# Side-chain swaps in a minibinder against a Bacteroidales DUF4286 protein

The target was a DUF4286 domain-containing protein from Bacteroidales: MIIFNTTYHADNARKDEFIGWLKESYIPTVLEHGLLQEPQLTRIFADNEEEGTSLSLQFKSPDTQALERWHEECGEALLAEMQKRFGDQVLGFSTLLEVIDL

The starting design was an 86-residue minibinder: SAYYLKVTVFFRPPNLGEKGVLKAVERWFLLYDEDSELSAEEQKEVAREDMKEFAKELREKAKKYDDPKLNILVDLLQDFFESVLQ

The predicted pose of the binder on its target:
Amino acid sequence: MIIFNTTYHADNARKDEFIGWLKESYIPTVLEHGLLQEPQLTRIFADNEEEGTSLSLQFKSPDTQALERWHEECGEALLAEMQKRFGDQVLGFSTLLEVIDL
Amino acid sequence: SAYYLKVTVFFRPPNLGEKGVLKAVERWFLLYDEDSELSAEEQKEVAREDMKEFAKELREKAKKYDDPKLNILVDLLQDFFESVLQ
């Protein structure tokens, strides 16, 4: 079980619109595609909140192959759309986490 | 066995005027390799130095592209790196 995490930093002027787009377009598109599931969207508390808003969006993937396929089939297009809509007002990094059973 | 961390950073340079151009920088970090001649602690230190070099590269891009928001993102990334190396 893999967690695909993306950390975003969004200009405060656009943060509500960006969160809206994540909830209304990005997340539903990912869930409809079906390889990634169980979204979790959170706000990151940070000392630089006057400059922007930091968010974390996580999905679960069964394995790295499914995630790689998702990137090719869905993720690249979604990242391109995000770039088109928000330009330089949103940036981020993605990481992979392995779920360790308790 | 070997354990890696993959990091993908994406941003759009505000000062290039290039419509629709996204910059992506990707790096793999070796966290631990069972077959290494280095101890686990030595491998952790090598990974830490590699992560510092990646952060430095990204901060150089922030200056090159006049994108101070990228420095904020690198700060978040470095916090993540420290948590991974604990």

The site comprised target strands bearing Leu91, Phe93 and Thr95, a helix bearing Leu79 and Gln83, and loops bearing the acidic Asp11 and Asp88. The binder's first strand formed backbone hydrogen bonds with target Gly92 and Ser94, while its second helix lay across the target's strands.

All structures and outcomes came from comparing computer predictions, and none was measured. Each mutant was made from the running best, initially the starting design, and every swap was in the binder.

## Arginine 12 to methionine, lysine 69 to glutamate, phenylalanine 80 to aspartate

This mutant was predicted to bind more weakly than the start. Binder Lys69 had formed a salt bridge with target Asp11, whereas glutamate put like charges together. Binder residue 12 lost target Asp88, and residue 80 traded target Thr95 and Leu97 for Phe93. Repulsion may have contributed, but the swaps were not tested separately.

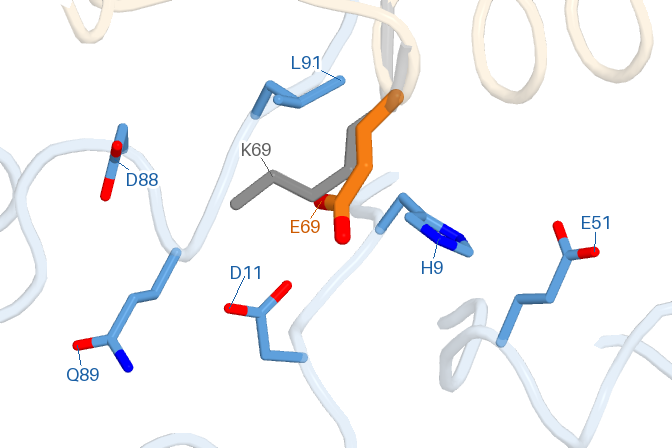
Lysine 69 (gray) to glutamate (orange), with target residues including Asp11, Asp88 and Leu91 in blue. Each close-up shows one of several predicted models, with close polar atoms joined by dashes; the text counts only contacts that most of the models share.

## Leucine 76 to valine

The valine mutant underperformed in silico. Both side chains only grazed target Thr7, Ser54 and Phe93, leaving no clear local explanation. Elsewhere, binder Phe10, Arg12 and Pro14 lost contact with target Met82, Gln83 and Asp88, respectively.

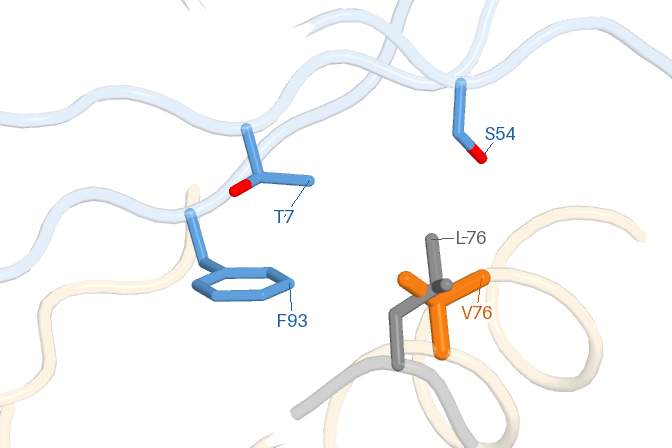
Leucine 76 to valine, beside target Thr7, Ser54 and Phe93.

## Lysine 69 to leucine

Leucine here was predicted to bind far more weakly, and the binder could not be placed reliably. Lysine had paired with target Asp11 and donated a hydrogen bond to the backbone of target Asp88. A hydrocarbon side chain can do neither.

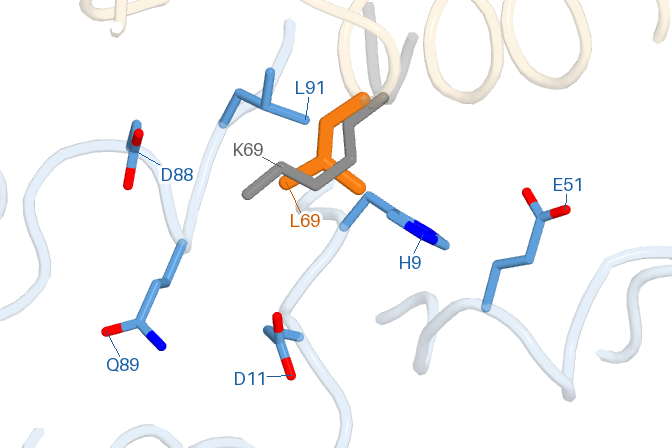
Lysine 69 to leucine, with target Asp11, Asp88 and Leu91.

## Lysine 69 to tryptophan

Tryptophan also underperformed by a wide margin in silico, yielding no dependable complex. A slender, positive side chain probably suited these acidic target loops better than a bulky ring. Charge alone was an incomplete explanation, since the earlier mutant containing glutamate had suffered less.

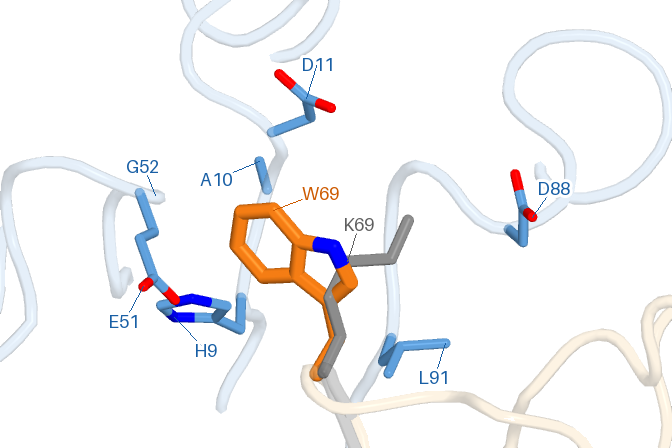
Lysine 69 to tryptophan, near target His9, Asp11, Glu51 and Asp88.

## Leucine 73 to phenylalanine

This swap was predicted to weaken binding greatly. Binder Leu73 had nestled against target Leu91, Gly92 and Phe93. A larger, rigid ring may not have fitted there, although the mutant's placement was too uncertain to tell.

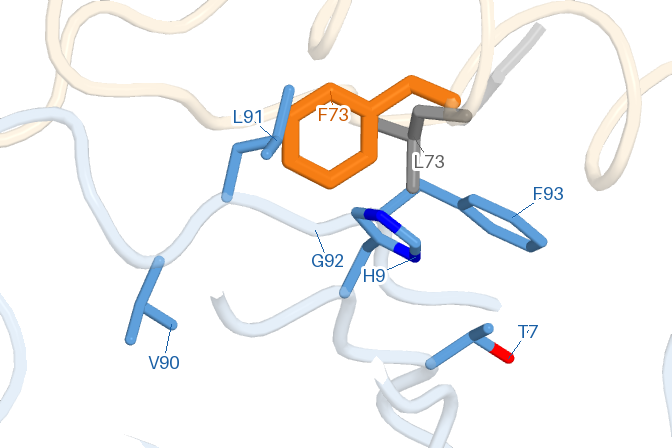
Leucine 73 to phenylalanine, laid onto the earlier design's pose beside target Leu91, Gly92 and Phe93.

## Phenylalanine 10 to glutamine, proline 14 to asparagine, leucine 76 to asparagine

In silico, this combination underperformed severely, and no trustworthy arrangement emerged. Binder Phe10 had sat among target Thr6, Tyr8, Leu79, Met82 and Leu91 through Phe93, while binder Pro14 had touched target Asp88. Putting a polar amide in the ring's largely hydrophobic pocket was plausibly costly, but its effect could not be separated from the other swaps.

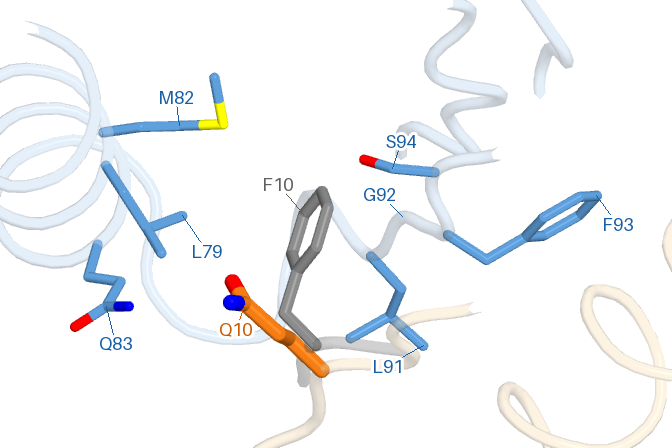
Phenylalanine 10 to glutamine, among target Leu79, Met82, Leu91 and Phe93.

## Valine 7 to leucine

The leucine mutant was predicted to bind much more weakly and had no reliable pose. Binder Val7 had merely brushed target Phe93, Ser94 and Thr95, so its contacts did not explain the loss. Valine's preference for strands may have helped support the binder's fold.

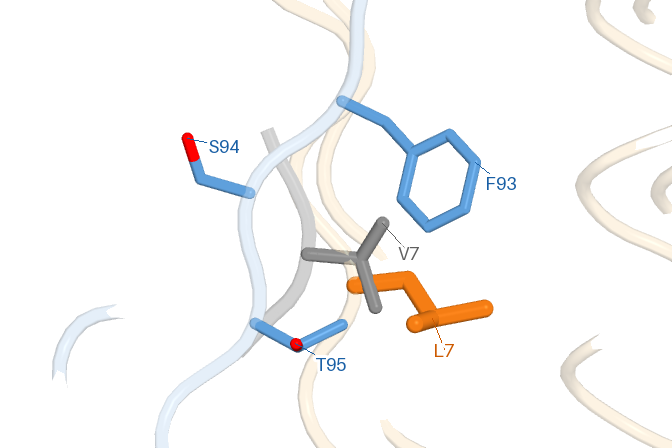
Valine 7 to leucine, alongside target Phe93, Ser94 and Thr95.

## Phenylalanine 10 to tyrosine, phenylalanine 11 to tryptophan, isoleucine 72 to arginine

Together these swaps underperformed heavily in silico. In the running best, Phe10 had filled its pocket, Phe11 had rested on target Leu91, and Ile72 had met target His9 and Glu51. Every replacement was larger, suggesting crowding, but the complex was too uncertain to reveal new contacts.

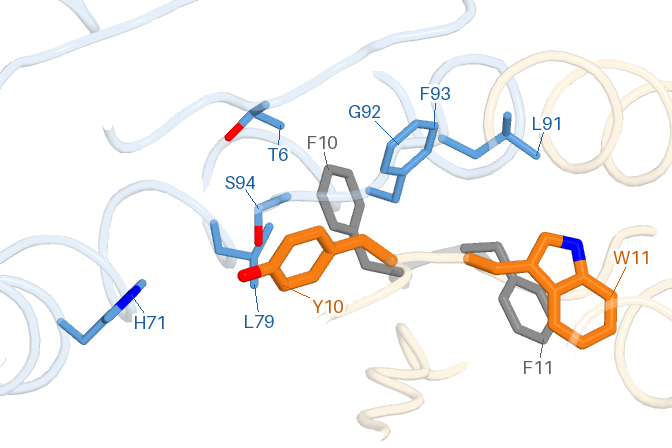
Phenylalanine 10 to tyrosine and phenylalanine 11 to tryptophan, with target Thr6, Leu79, Leu91 and Phe93.

## Valine 9 to glutamate

With glutamate, predicted binding was far weaker and the binder's position was unresolved. Binder Val9 had leaned against target Phe93. Burying a charge beside that ring would cost favorable interactions with water, a likely reason for the decline.

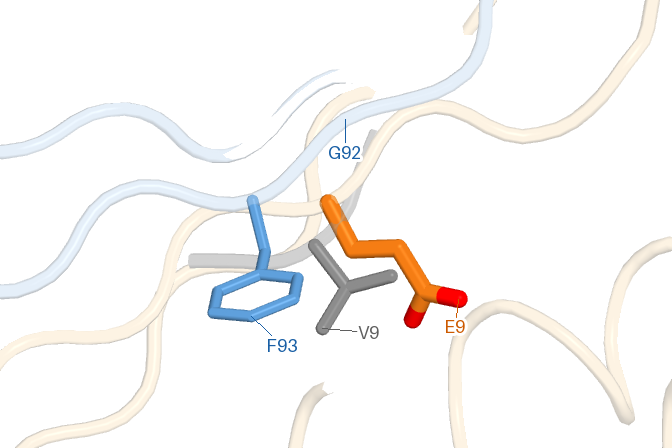
Valine 9 to glutamate, next to target Gly92 and Phe93.

## Phenylalanine 80 to histidine

The histidine mutant was predicted to bind far more tightly and became the running best. Phenylalanine had lain against target Thr95 and Leu97, whereas histidine contacted target Phe93 and Thr95 and hydrogen-bonded to the latter. Binder Leu76 also settled against target Ser54. A compact, polar ring apparently suited this spot, where a hydroxyl-bearing residue neighbored an aromatic one.

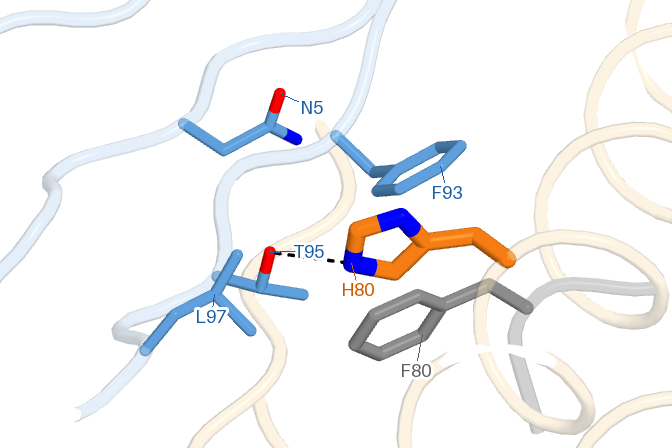
Phenylalanine 80 to histidine, with target Asn5, Phe93, Thr95 and Leu97.

## Phenylalanine 10 to tyrosine, phenylalanine 11 to arginine, leucine 22 to histidine

Against the new running best, this mutant underperformed sharply in silico. Binder Tyr10 kept the backbone bond to target Gly92 but lost target Thr6, Tyr8, Met82 and Leu91. Binder Leu22 had covered target Leu79 and Gln83, but histidine only skimmed Gln83. Binder Arg11 gained a hydrogen bond to the backbone of target Asp88, yet the combined packing losses seemingly outweighed this and other new contacts.

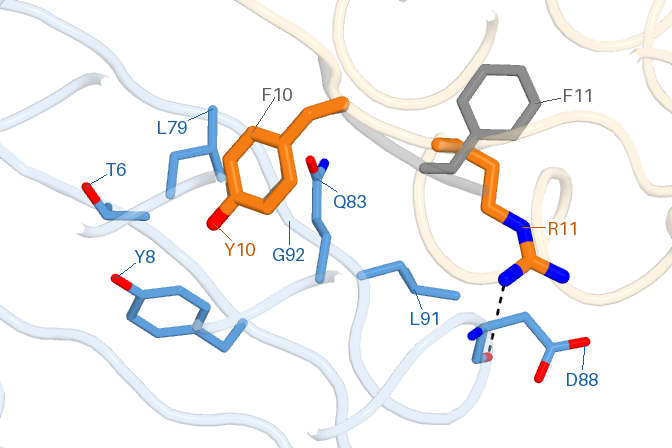
Phenylalanine 10 to tyrosine and phenylalanine 11 to arginine, near target Leu79, Asp88, Leu91 and Gly92.

## Histidine 80 to tyrosine

Tyrosine was predicted to bind far more weakly. Like the original phenylalanine, it lay against target Thr95 and Leu97, giving up histidine's hydrogen bond and its contact with target Phe93. Size and the placement of polar atoms probably mattered more than simply having a polar ring.

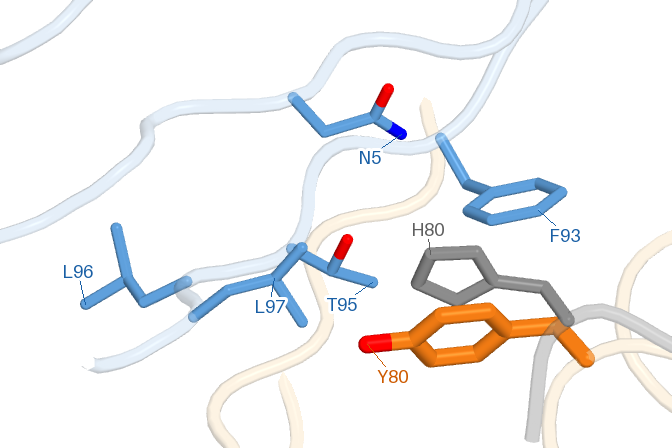
Histidine 80 to tyrosine, beside target Phe93, Thr95 and Leu97.

## Phenylalanine 11 to histidine

This mutant greatly underperformed in silico. Histidine still touched target Leu91, but binder Leu70 no longer did, and binder Leu22 lost target Leu79. New hydrogen bonds to the target backbone at Gln83 and Leu96 did not compensate, suggesting that hydrophobic cover around target Leu91 was worth more.

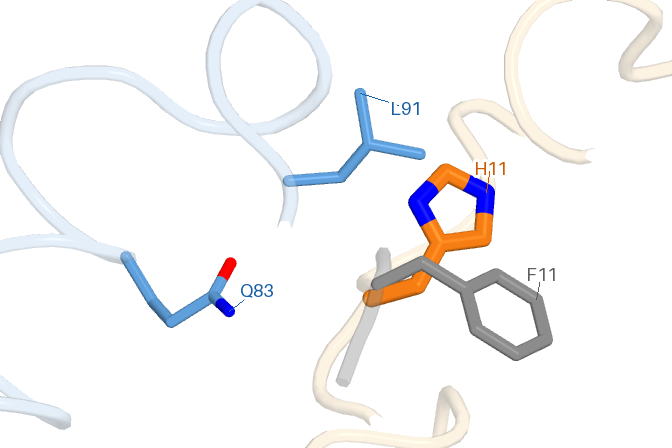
Phenylalanine 11 to histidine, with target Gln83 and Leu91.

## Alanine 24 to isoleucine

Isoleucine outperformed the running best in silico and was carried forward with His80. Alanine, on the binder's second strand, had made no consistent target contact, while isoleucine just reached target Leu79. Binder Ile72 also picked up target Asn48. Extra hydrophobic bulk may have helped, though such light contacts explained little.

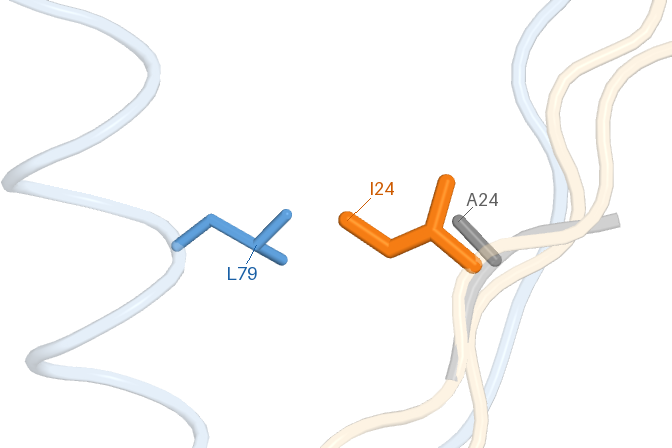
Alanine 24 to isoleucine, near target Leu79.

## Isoleucine 72 to valine

Predicted binding was essentially unchanged, and the running best kept isoleucine. The shorter valine retained target His9 and Asn48 but lost Glu51, implying that this last contact contributed little.

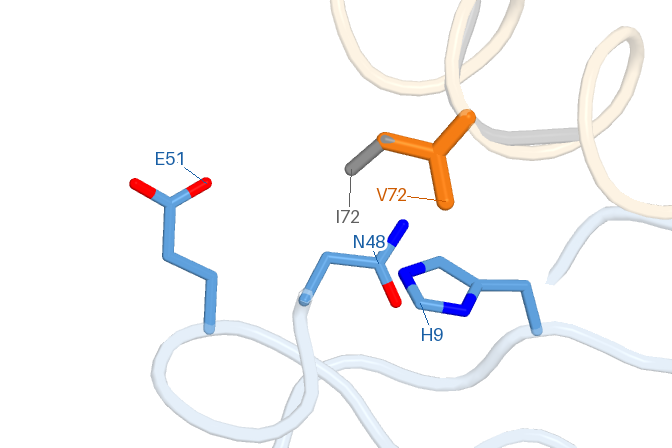
Isoleucine 72 to valine, with target His9, Asn48 and Glu51.

## Histidine 80 to alanine

The alanine mutant was predicted to bind more weakly. It still touched target Phe93 but lost both the packing and the hydrogen bond with target Thr95. Histidine's advantage therefore seemed to involve engaging that threonine, beyond being smaller than phenylalanine.

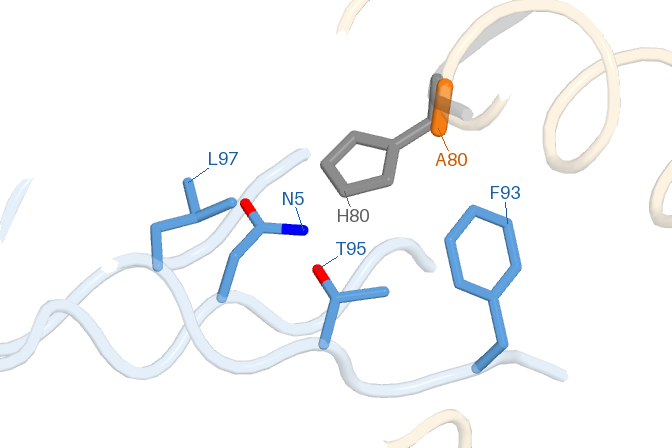
Histidine 80 to alanine, alongside target Phe93, Thr95 and Leu97.

## Tyrosine 3 to histidine, arginine 12 to threonine, glycine 17 to valine

This mutant was predicted to bind more tightly, and all three swaps were kept. Binder Thr12 retained arginine's contacts with target Gly87 and Asp88 but not Gln83. Binder Val17, unlike glycine, rested against target Asp88, while binder Pro14 lost that contact and Ile72 lost target Asn48. Binder residue 3 made no stable target contact in either form. The loop may have fitted better, but no swap could be credited alone.

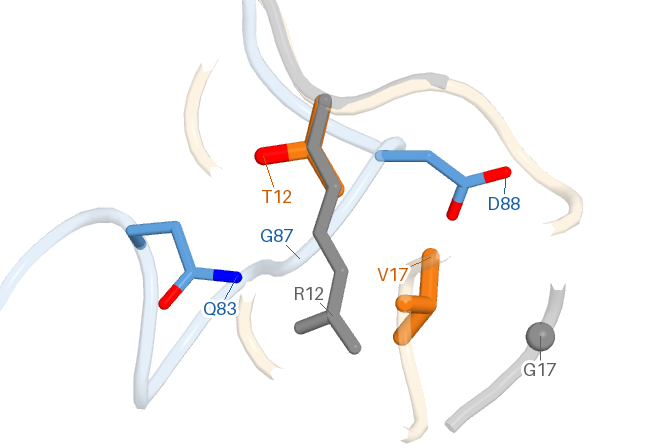
Arginine 12 to threonine and glycine 17 to valine, with target Gln83, Gly87 and Asp88.

## The resulting design

The overall best carried His3, Thr12, Val17, Ile24 and His80. It far outperformed the start in silico, and its interface was predicted with confidence.

Its sequence was: SAHYLKVTVFFTPPNLVEKGVLKIVERWFLLYDEDSELSAEEQKEVAREDMKEFAKELREKAKKYDDPKLNILVDLLQDHFESVLQ

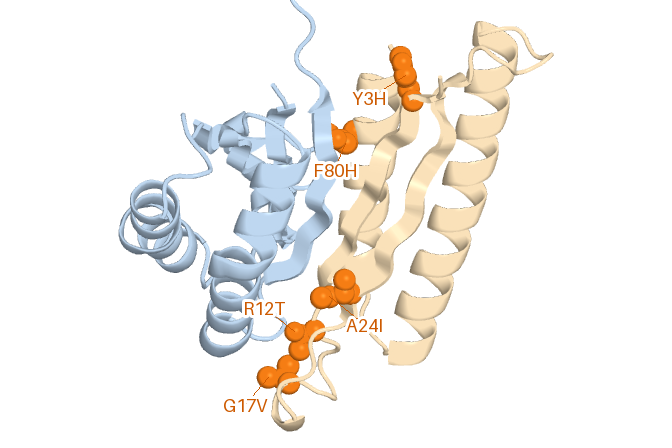
The whole final complex, with the target pale blue, the binder pale orange and side chains that differ from the start as orange spheres.

## What this target wants from a binder

The predictions favored a binder strand paired with target Gly92 and Ser94, with binder Phe10 in the adjoining pocket and Leu22 against the target helix. They also favored hydrophobic cover for target Leu91 and Phe93, supplied by binder Phe11, Leu70, Leu73 and Leu77. The preferred polar partners were binder Lys69 for target Asp11 and Asp88, and binder His80 for target Thr95. Isoleucine helped at binder position 24, as did His3, Thr12 and Val17 as a group, and position 72 tolerated valine.

On the binder, the predictions disfavored enlarging Val7 or Leu73, shortening Leu76, placing glutamate at 9 or histidine at 11, and every tested replacement of Lys69 or His80. Mutants that altered Phe10 also fared poorly, although each carried other swaps.